Engineer: Which surface of the target does the binder cover? The target is TsaE (tRNA threonylcarbamoyladenosine biosynthesis protein) from a Thermotogota bacterium, and the binder is an 84-residue minibinder.
Target sequence: MEGGRRAIEKLDDLDIEQLTEFGAIMGRLAYPSLNLLLVGDLGSGKTTFTKGFARGLGVDERLVRSPSFALMYIYPGRLELVHVDLYRLKDTAEIFYSGILDYFDSENGVLVIEWADKLGDDLPENWVKIRFTVKDPHHRELFLEGKGEREKEYIQKSVEVFRIAKKTREAG
Starting binder sequence: MKIFKILNRLIKHYKKYDKDFRKKMLKIKKKIKKEVKKNKKKGKKDKMAVEISVKFKDKDGKKKIKITIKITFGDDEYEVQFEI

The two are predicted to dock like this:
Amino acid sequence: MEGGRRAIEKLDDLDIEQLTEFGAIMGRLAYPSLNLLLVGDLGSGKTTFTKGFARGLGVDERLVRSPSFALMYIYPGRLELVHVDLYRLKDTAEIFYSGILDYFDSENGVLVIEWADKLGDDLPENWVKIRFTVKDPHHRELFLEGKGEREKEYIQKSVEVFRIAKKTREAG
Amino acid sequence: MKIFKILNRLIKHYKKYDKDFRKKMLKIKKKIKKEVKKNKKKGKKDKMAVEISVKFKDKDGKKKIKITIKITFGDDEYEVQFEI
């Protein structure tokens, strides 16, 4: 196989506190135009991660909720956080009228999309994807994949910071 | 400042779908401006969230799209709702 390779990282056996912490690290390291795609079953930890991510951006994480009835949530922070959940999407016109396409590659913002597969060919060219897998009721496994050079570096740095922080806590 | 950028973007996007939208949002924006000033004097942080719901409905052979925009600022909540 001679094609280019995407960065792939794996984090095993994260509990709720570690999942929130990893989200916060990624939020602190986030950059304008980041497109973050969250994939996983209901209850897999996507919202827990997103609350951490929002905290890392300086958003009050208590304001962050699962978008159960809304298509899209917008929060001001260090970067503008646009959180979209396409789980209940029935008609692509909902995407158009939501204004979500105006937030792709935004100079001042970050886009977090749950169930992004529903965008089809409308996916942005560069993205960071996190797949959440339930290991047991209290632990999750994350697979991270990046498309784009900045996205690959972002994943690598985020994981590095998390692993260092994990070792520091265990040593104390 | 970022709060008002978000509100202005909502106005730009939705004013073409509802003739009263800009007026409703400017009223909300004015109320939020007053609260931002109060928060600054008290050393409080501004906390805002915007929620957008877009629901597609078929009724009597005609498609309707209901849009609900809810804005939470501090303890206050504002809502603008219309159909296309």

Analyst: It covers a strand and the helical surface beside it. The binder's first strand pairs with the target's strand around Leu71, Met72 and Ile74, backbone to backbone. The binder's first helix lies along the target's Tyr97 to Gly99 and reaches Glu80 and Tyr103. So the surface mixes greasy patches, an exposed tyrosine, open backbone and acidic residues such as Asp60, Glu80 and Asp91. The structures and the rankings alike are computed from modelled interfaces, not measured in an experiment.

Engineer: The first round has four changes: Arg9Tyr + Met48Val + Val54Lys + Ile67Leu. Is this variant a stronger binder than the starting design?

Analyst: No, it is predicted to be far weaker, so the starting design stays. Arg9 on helix 1 pairs with the target's Glu80, Met48 covers Pro76, Val54 sits among Leu71, Glu94, Tyr97 and Ser98, and Ile67 on strand 2 touches Tyr97. With all four replaced, the model settles on no reliable placement, so there are no new contacts to read. Putting a charged lysine in valine's partly greasy site may contribute, but the round can't separate the four.

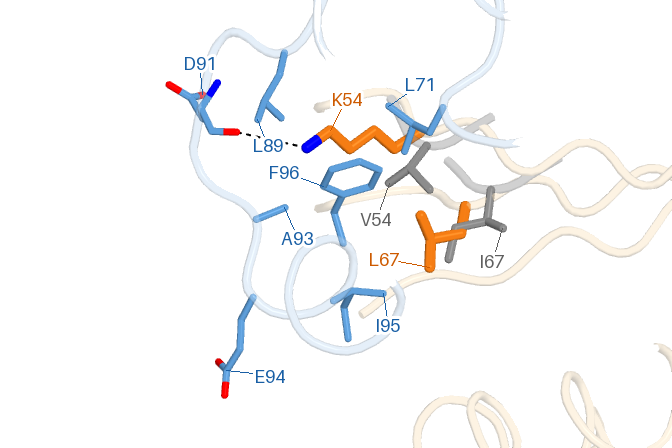
Val54Lys and Ile67Leu on the binder, old side chains gray and new ones orange, with target residues including Leu71, Glu94 and Phe96 in blue. Dashes in these pictures mark polar contacts in a single prediction; the text goes by what most predictions agree on, which may be fewer bonds.

Engineer: Next is Lys2Ser + Ile6Asn + Met48Tyr + Ser53Leu. How should it be ranked against the best design so far?

Analyst: Far below it, by prediction, and the changes are dropped. Lys2, early in helix 1, gives up its hydrogen bonds to the target's backbone at Gly77 and Arg78, and Ser2 makes no steady contact. Ile6 had lain against Ile74, Pro76 and Glu80; Asn6 keeps only a hydrogen bond to Glu80. Tyr48 still covers Pro76, and Leu53 gains Ala70. Elsewhere, the binder's Lys47 loses its salt bridge with Asp60. Swapping a greasy side chain for a polar one at position 6 is a plausible cost, though not an isolated one.

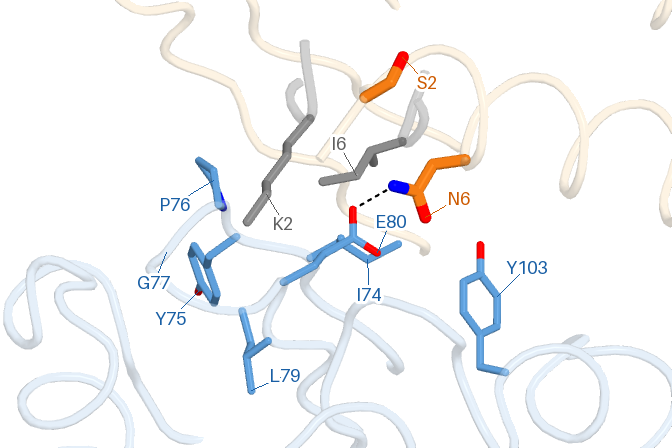
Ile6Asn and Lys2Ser on the binder, with target residues including Ile74, Pro76, Gly77 and Glu80.

Engineer: Now a single change on helix 1, Lys5Arg. What would you expect it to do to the strength of binding, if anything?

Analyst: Probably strengthen it, so Arg5 is carried forward. The position itself hardly explains that: lysine and arginine both only graze the target's Asn108. The differences are nearby. The binder's Arg9 now forms a salt bridge with Asp105 and a hydrogen bond to the backbone of Tyr103, while Tyr14 loses its hydrogen bonds to the backbone of Tyr97 and Ser98. The new charge pairing may outweigh that loss, but this is an inference.

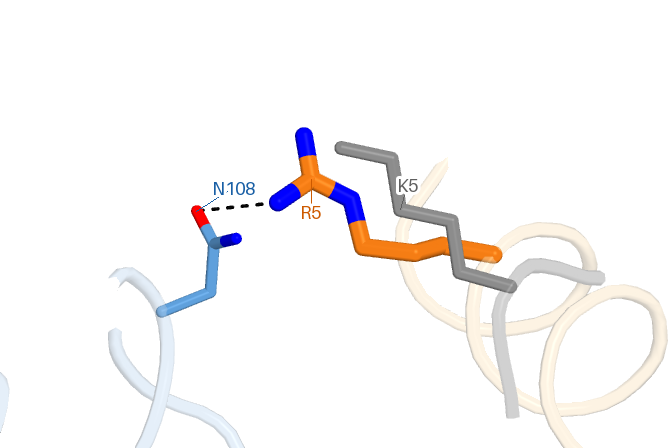
Lys5Arg on the binder, with the target's Asn108.

Engineer: The next round is Lys47Leu + Met48Trp + Ala49Val + Phe56Ile. Is it a stronger binder than the best design so far?

Analyst: Yes, it is predicted to be stronger, and all four changes are kept. Lys47, in the loop before strand 1, had a salt bridge with the target's Asp60 but sat near the like-charged Arg62; Leu47 lies against Asp60 and Leu63. Trp48 spreads from Pro76 onto Ile74 and Tyr75. Val49 stays on Tyr75, and Ile56 trades Leu89 for Asp91, Ala93 and Glu94. The whole pose shifts, and the binder's Arg5 now pairs with Glu80. The added greasy contact probably helps, but no one change can take the credit.

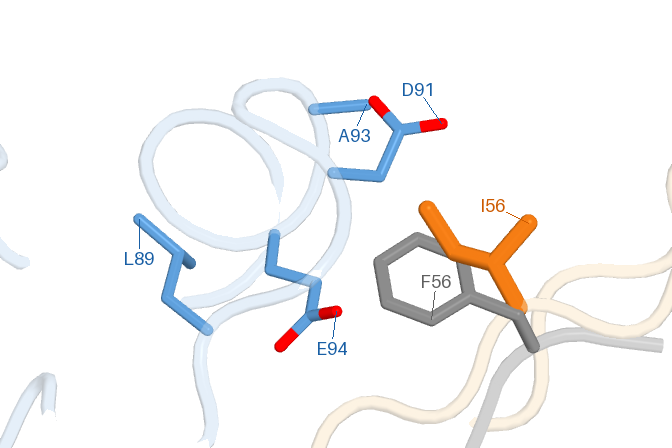
Phe56Ile on the binder, with the target's Leu89, Asp91, Ala93 and Glu94.

Engineer: Then Asp20Gly, on helix 2. How should it be ranked against the best design so far?

Analyst: Level with it, by prediction, so Asp20 stays. Neither residue makes a steady contact with the target, so there is probably little at the interface for the change to disturb.

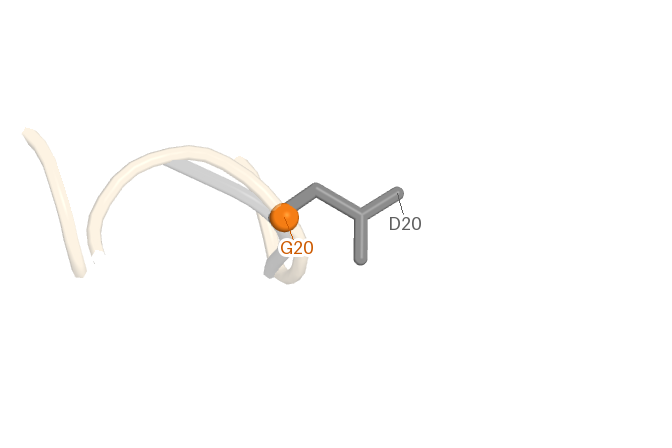
Asp20Gly on the binder, with no target residue close enough to be drawn.

Engineer: What would you expect His13Arg + Trp48Tyr to do to the strength of binding, if anything?

Analyst: Probably nothing, so neither is adopted. His13, on helix 1, hydrogen-bonds to the target's Asp102 and to the backbone of Tyr97, and rests on Gly99. Arg13 keeps Gly99, bonds to the backbone of Phe96 instead, and forms a salt bridge with Asp102. Tyr48 covers only Pro76, where Trp48 also reached Ile74 and Tyr75. A gain in charge pairing at 13 may be offsetting the smaller aromatic at 48, but the pair can't show that.

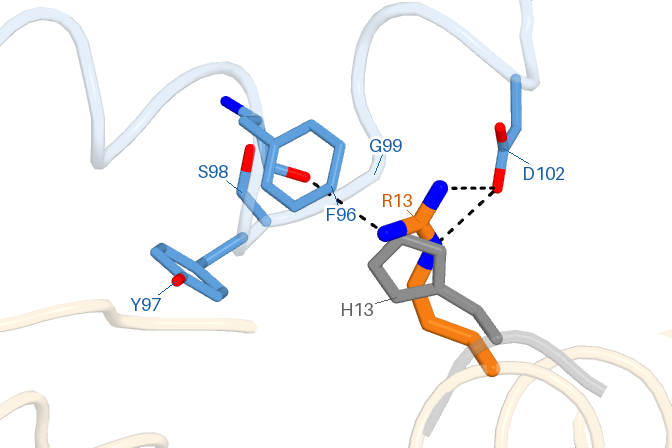
His13Arg on the binder, with the target's Phe96, Tyr97, Ser98, Gly99 and Asp102.

Engineer: Next, Ile6Pro + Ser53Gly. Is the variant a stronger binder than the best design so far?

Analyst: Yes, stronger by prediction, and both are carried forward. Pro6 still touches the target's Ile74 but leaves Glu80. Gly53, on strand 1, grazes Phe69, Ala70 and Leu71 just as Ser53 did. Around them, the binder's Tyr14 now lies against Tyr97, Val49 reaches Arg65 and Glu51 reaches Phe69, while Arg5 loses its salt bridge with Glu80. The direct contacts don't explain the gain, and the two changes aren't separated.

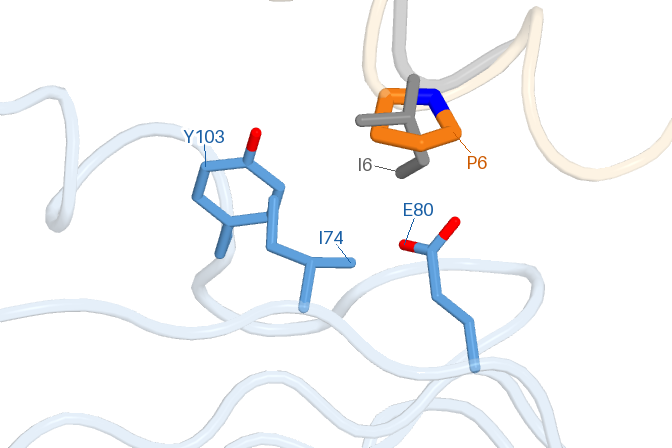
Ile6Pro on the binder, with the target's Ile74, Glu80 and Tyr103.

Engineer: What about position 6 again, with Pro6Val? How should that be ranked against the best design so far?

Analyst: Level with it, by prediction, so Pro6 stays. Valine touches the target's Ile74 just as proline does. The binder's Val50 loses its own packing against Ile74, with no visible effect on the ranking. A modest greasy side chain seems to be enough here.

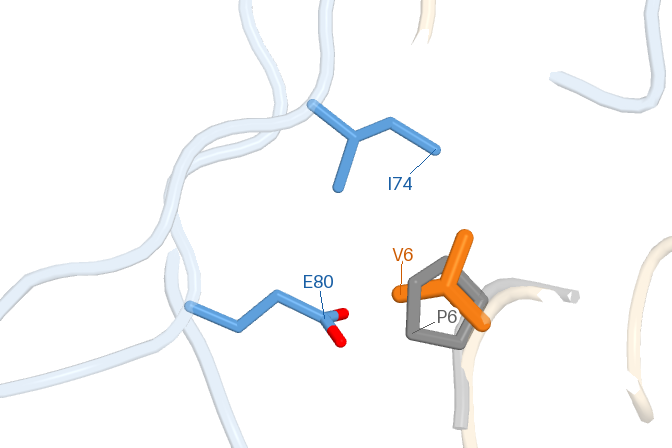
Pro6Val on the binder, with the target's Ile74 and Glu80.

Engineer: On strand 1, Glu51Arg reverses a charge. What would you expect it to do to the strength of binding, if anything?

Analyst: Probably weaken it, so Glu51 stays. Glu51 forms a salt bridge with the target's Arg65 and also lies against Phe69 and Tyr73. Arg51 keeps those two aromatics but sets a positive charge beside another. The binder's Thr72 also loses its hydrogen bond to Arg65, and Val49 loses its contact there. As this is a single change, charge repulsion is a reasonable inference for the drop.

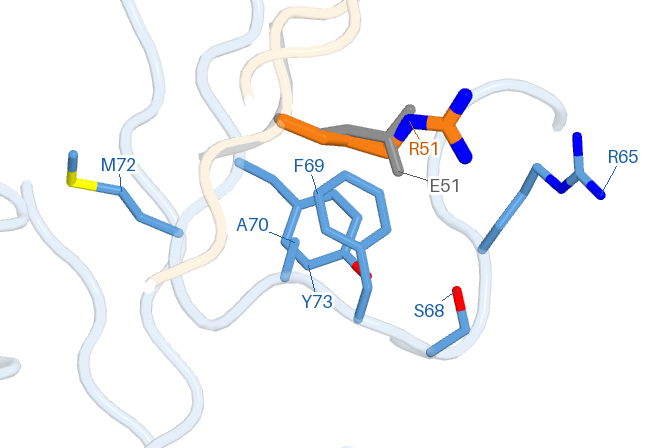
Glu51Arg on the binder, with target residues including Arg65, Phe69 and Tyr73.

Engineer: Now two methionines on helix 1, Arg9Met + Leu10Met. Is this a stronger binder than the best design so far?

Analyst: No, the two are predicted to be equivalent, and the best design so far stands. By this stage Arg9 no longer has a salt bridge and simply lies against the target's Tyr103. Met9 does the same and adds Asp102. Leu10 only grazed Tyr103, and Met10 has no steady contact. With no charge pairing left to lose at 9, methionine is probably an adequate stand-in.

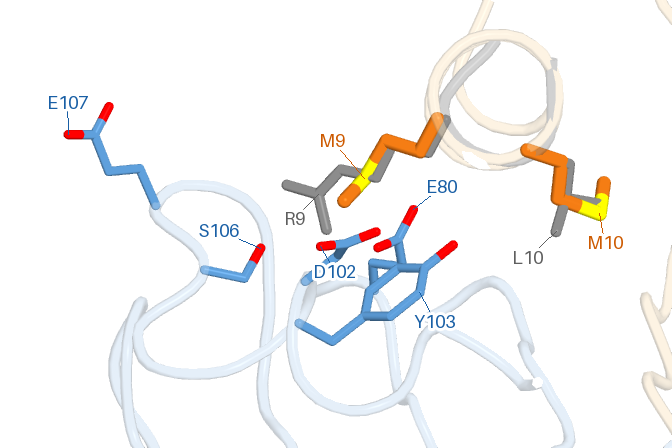
Arg9Met and Leu10Met on the binder, with target residues including Glu80, Asp102 and Tyr103.

Engineer: The next round is Pro6Val + His13Tyr + Tyr14Phe + Ile56Lys. How should it be ranked against the best design so far?

Analyst: Below it, by prediction, so none is kept. Val6 still touches the target's Ile74, and that change alone ranked level. Tyr13 holds Gly99 and Asp102 and bonds to the backbone of Phe96. Lys56 gains a salt bridge with Asp91 but leaves Ala93. The clearest loss is at 14: Tyr14 hydrogen-bonds to the backbone of Tyr97 and Ser98, whereas Phe14 has no hydroxyl and only skims them. That is the likeliest reason, though other changes came with it.

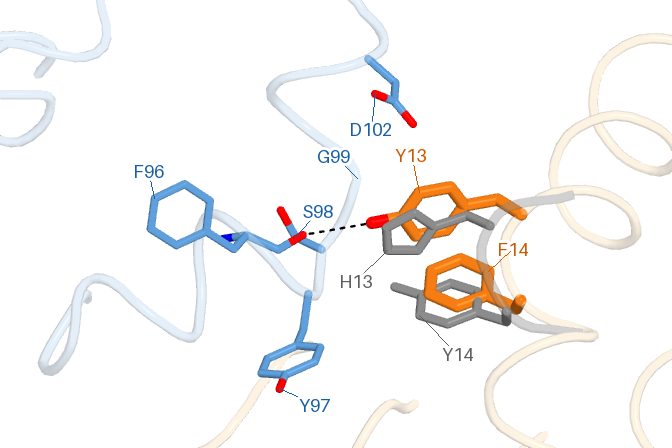
His13Tyr and Tyr14Phe on the binder, with target residues including Phe96, Tyr97, Ser98 and Asp102.

Engineer: What would you expect Arg9Ala + Val49Met + Glu51Val + Val54Thr to do to the strength of binding, if anything?

Analyst: Probably weaken it, and by a lot; the variant is dropped. The model finds no dependable placement for it, so only the old contacts can be read. Arg9 covers the target's Tyr103, Val49 touches Arg65 and Tyr75, Glu51 pairs with Arg65, and Val54 fills the site by Leu71, Glu94, Tyr97 and Ser98. Losing the negative charge opposite Arg65 probably hurts, but the four changes can't be told apart.

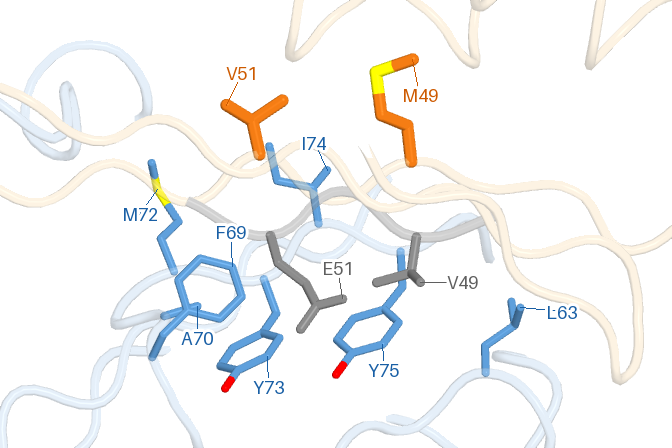
Glu51Val and Val49Met, the variant laid onto the earlier design's pose, with target residues including Leu63, Phe69, Tyr73 and Tyr75.

Engineer: Then a small trim in the middle of strand 1, Ile52Val. Is it a stronger binder than the best design so far?

Analyst: No, it is predicted to be equivalent, so Ile52 stays. Both residues keep the backbone pairing with the target's Leu71 and Met72 and lie against Met72. Valine loses only the contact with Ile74. The side chains are alike in character, which probably explains the tie.

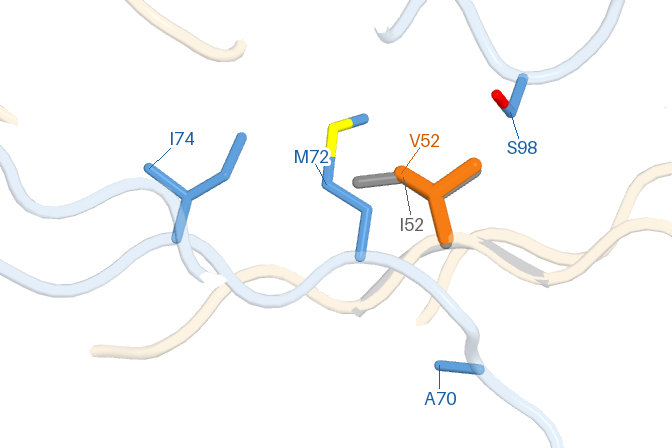
Ile52Val on the binder, with the target's Ala70, Met72, Ile74 and Ser98.

Engineer: How should Arg5Glu + Tyr17Phe + Asp46Arg + Gly53Ala be ranked against the best design so far?

Analyst: Far below it, by prediction, and all four are dropped. Glu5 only grazes the target's Asn108, where Arg5 had lain against it. Phe17 still covers Tyr97, Arg46 skims Pro76 as Asp46 did, and Ala53 loses a slight touch. Elsewhere, the binder's His13 loses its hydrogen bond to the backbone of Tyr97, and Trp48 leaves Tyr75. These contacts don't account for so large a fall, and no single change can be blamed.

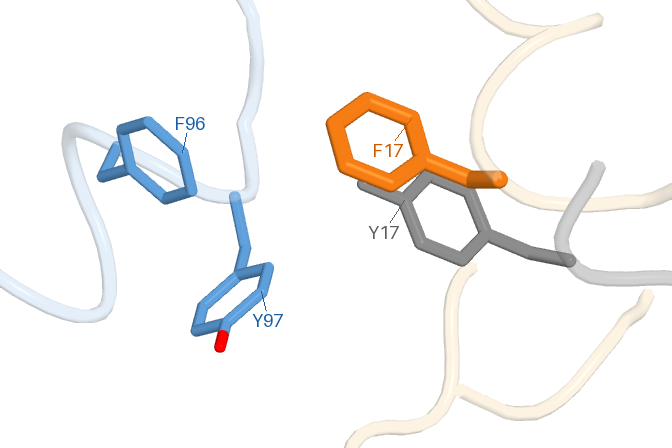
Tyr17Phe on the binder, with the target's Phe96 and Tyr97.

Engineer: Next is Val49Leu, on strand 1. What would you expect it to do to the strength of binding, if anything?

Analyst: Probably weaken it, so Val49 stays. Leu49 keeps the target's Arg65 and Tyr75 and even adds Leu63. But the binder's Trp48 lets go of Ile74 and Tyr75, and Tyr14 loses its packing on Tyr97. The likely reason is size: the larger side chain seems to disturb its neighbors more than its extra contact repays.

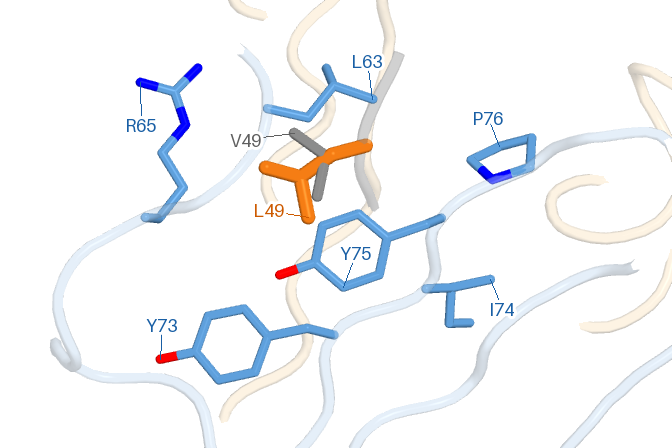
Val49Leu on the binder, with target residues including Leu63, Arg65, Ile74 and Tyr75.

Engineer: Now Leu10Tyr + Trp48Lys + Glu51Trp + Val54Phe. Is this variant a stronger binder than the best design so far?

Analyst: No, it is predicted to be far weaker, and it is not kept. Tyr10 gains the target's Met72 and Tyr103 and a hydrogen bond to the backbone of Ser98. Against that, Lys48 has no steady contact where Trp48 had three, and Trp51 takes up Tyr73 and Tyr75 but gives up the salt bridge with Arg65. Phe54 leaves valine's site for Met72 and Ile74 as the pose shifts. Losing both the aromatic at 48 and the charge at 51 probably costs most, though the changes came together.

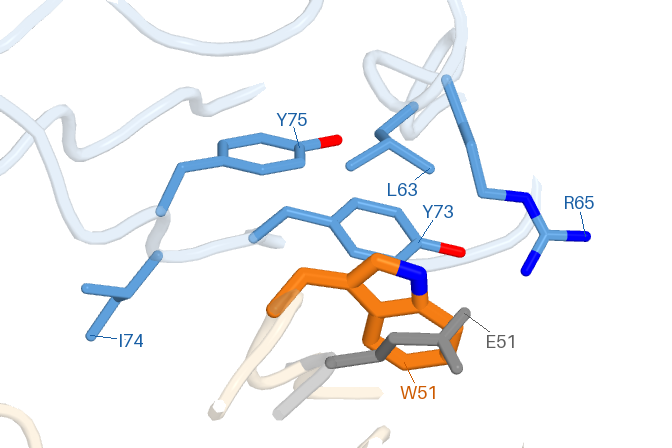
Glu51Trp, the old binder laid onto the new pose, with the target's Leu63, Arg65, Tyr73, Ile74 and Tyr75.

Engineer: And His13Phe, on helix 1? How should it be ranked against the best design so far?

Analyst: Level with it, by prediction, so His13 stays. Phe13 loses the hydrogen bonds to the target's Asp102 and the backbone of Tyr97, but keeps Gly99 and lies against Tyr97 itself. Aromatic contact may be making up for the lost polar ones.

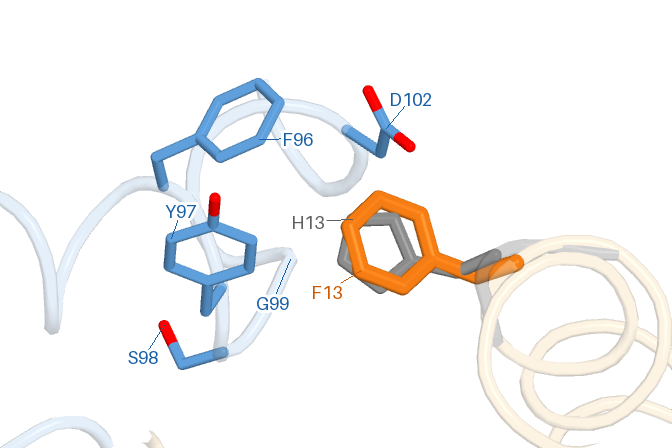
His13Phe on the binder, with the target's Phe96, Tyr97, Ser98, Gly99 and Asp102.

Engineer: Which design is on top at the end, and what does this target want from a binder?

Analyst: The best is the starting design plus Lys5Arg, Ile6Pro, Lys47Leu, Met48Trp, Ala49Val, Ser53Gly and Phe56Ile. It is predicted to bind far more strongly than the start.
Final binder sequence: MKIFRPLNRLIKHYKKYDKDFRKKMLKIKKKIKKEVKKNKKKGKKDLWVVEIGVKIKDKDGKKKIKITIKITFGDDEYEVQFEI

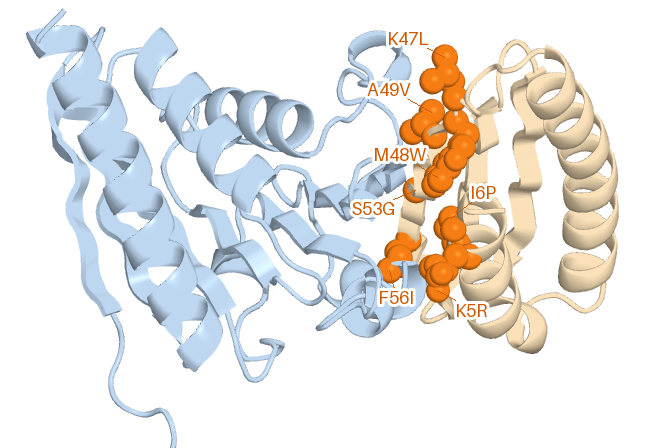
The whole final complex, target pale blue and binder pale orange, with the side chains that differ from the start as orange spheres.

Analyst: The predictions favor a strand that pairs with the target's Leu71 to Ile74, with a helix beside it on Tyr97. On the strand, position 51 wants a negative charge facing Arg65; arginine there is the clearest thing to avoid. Position 49 suits valine, and leucine is too much. Position 48 favors a broad aromatic, and 52 takes isoleucine or valine. Position 54 is best left as valine, since lysine, threonine and phenylalanine appear only in variants that fall far, always with other changes. On the helix, arginine is favored at 5, and tyrosine at 14 looks worth keeping for its hydrogen bonds to backbone, though phenylalanine was never tried there alone. Position 6 accepts proline or valine, 9 accepts methionine, and 13 tolerates histidine, phenylalanine and probably arginine. Whether any of these designs really binds is still unknown.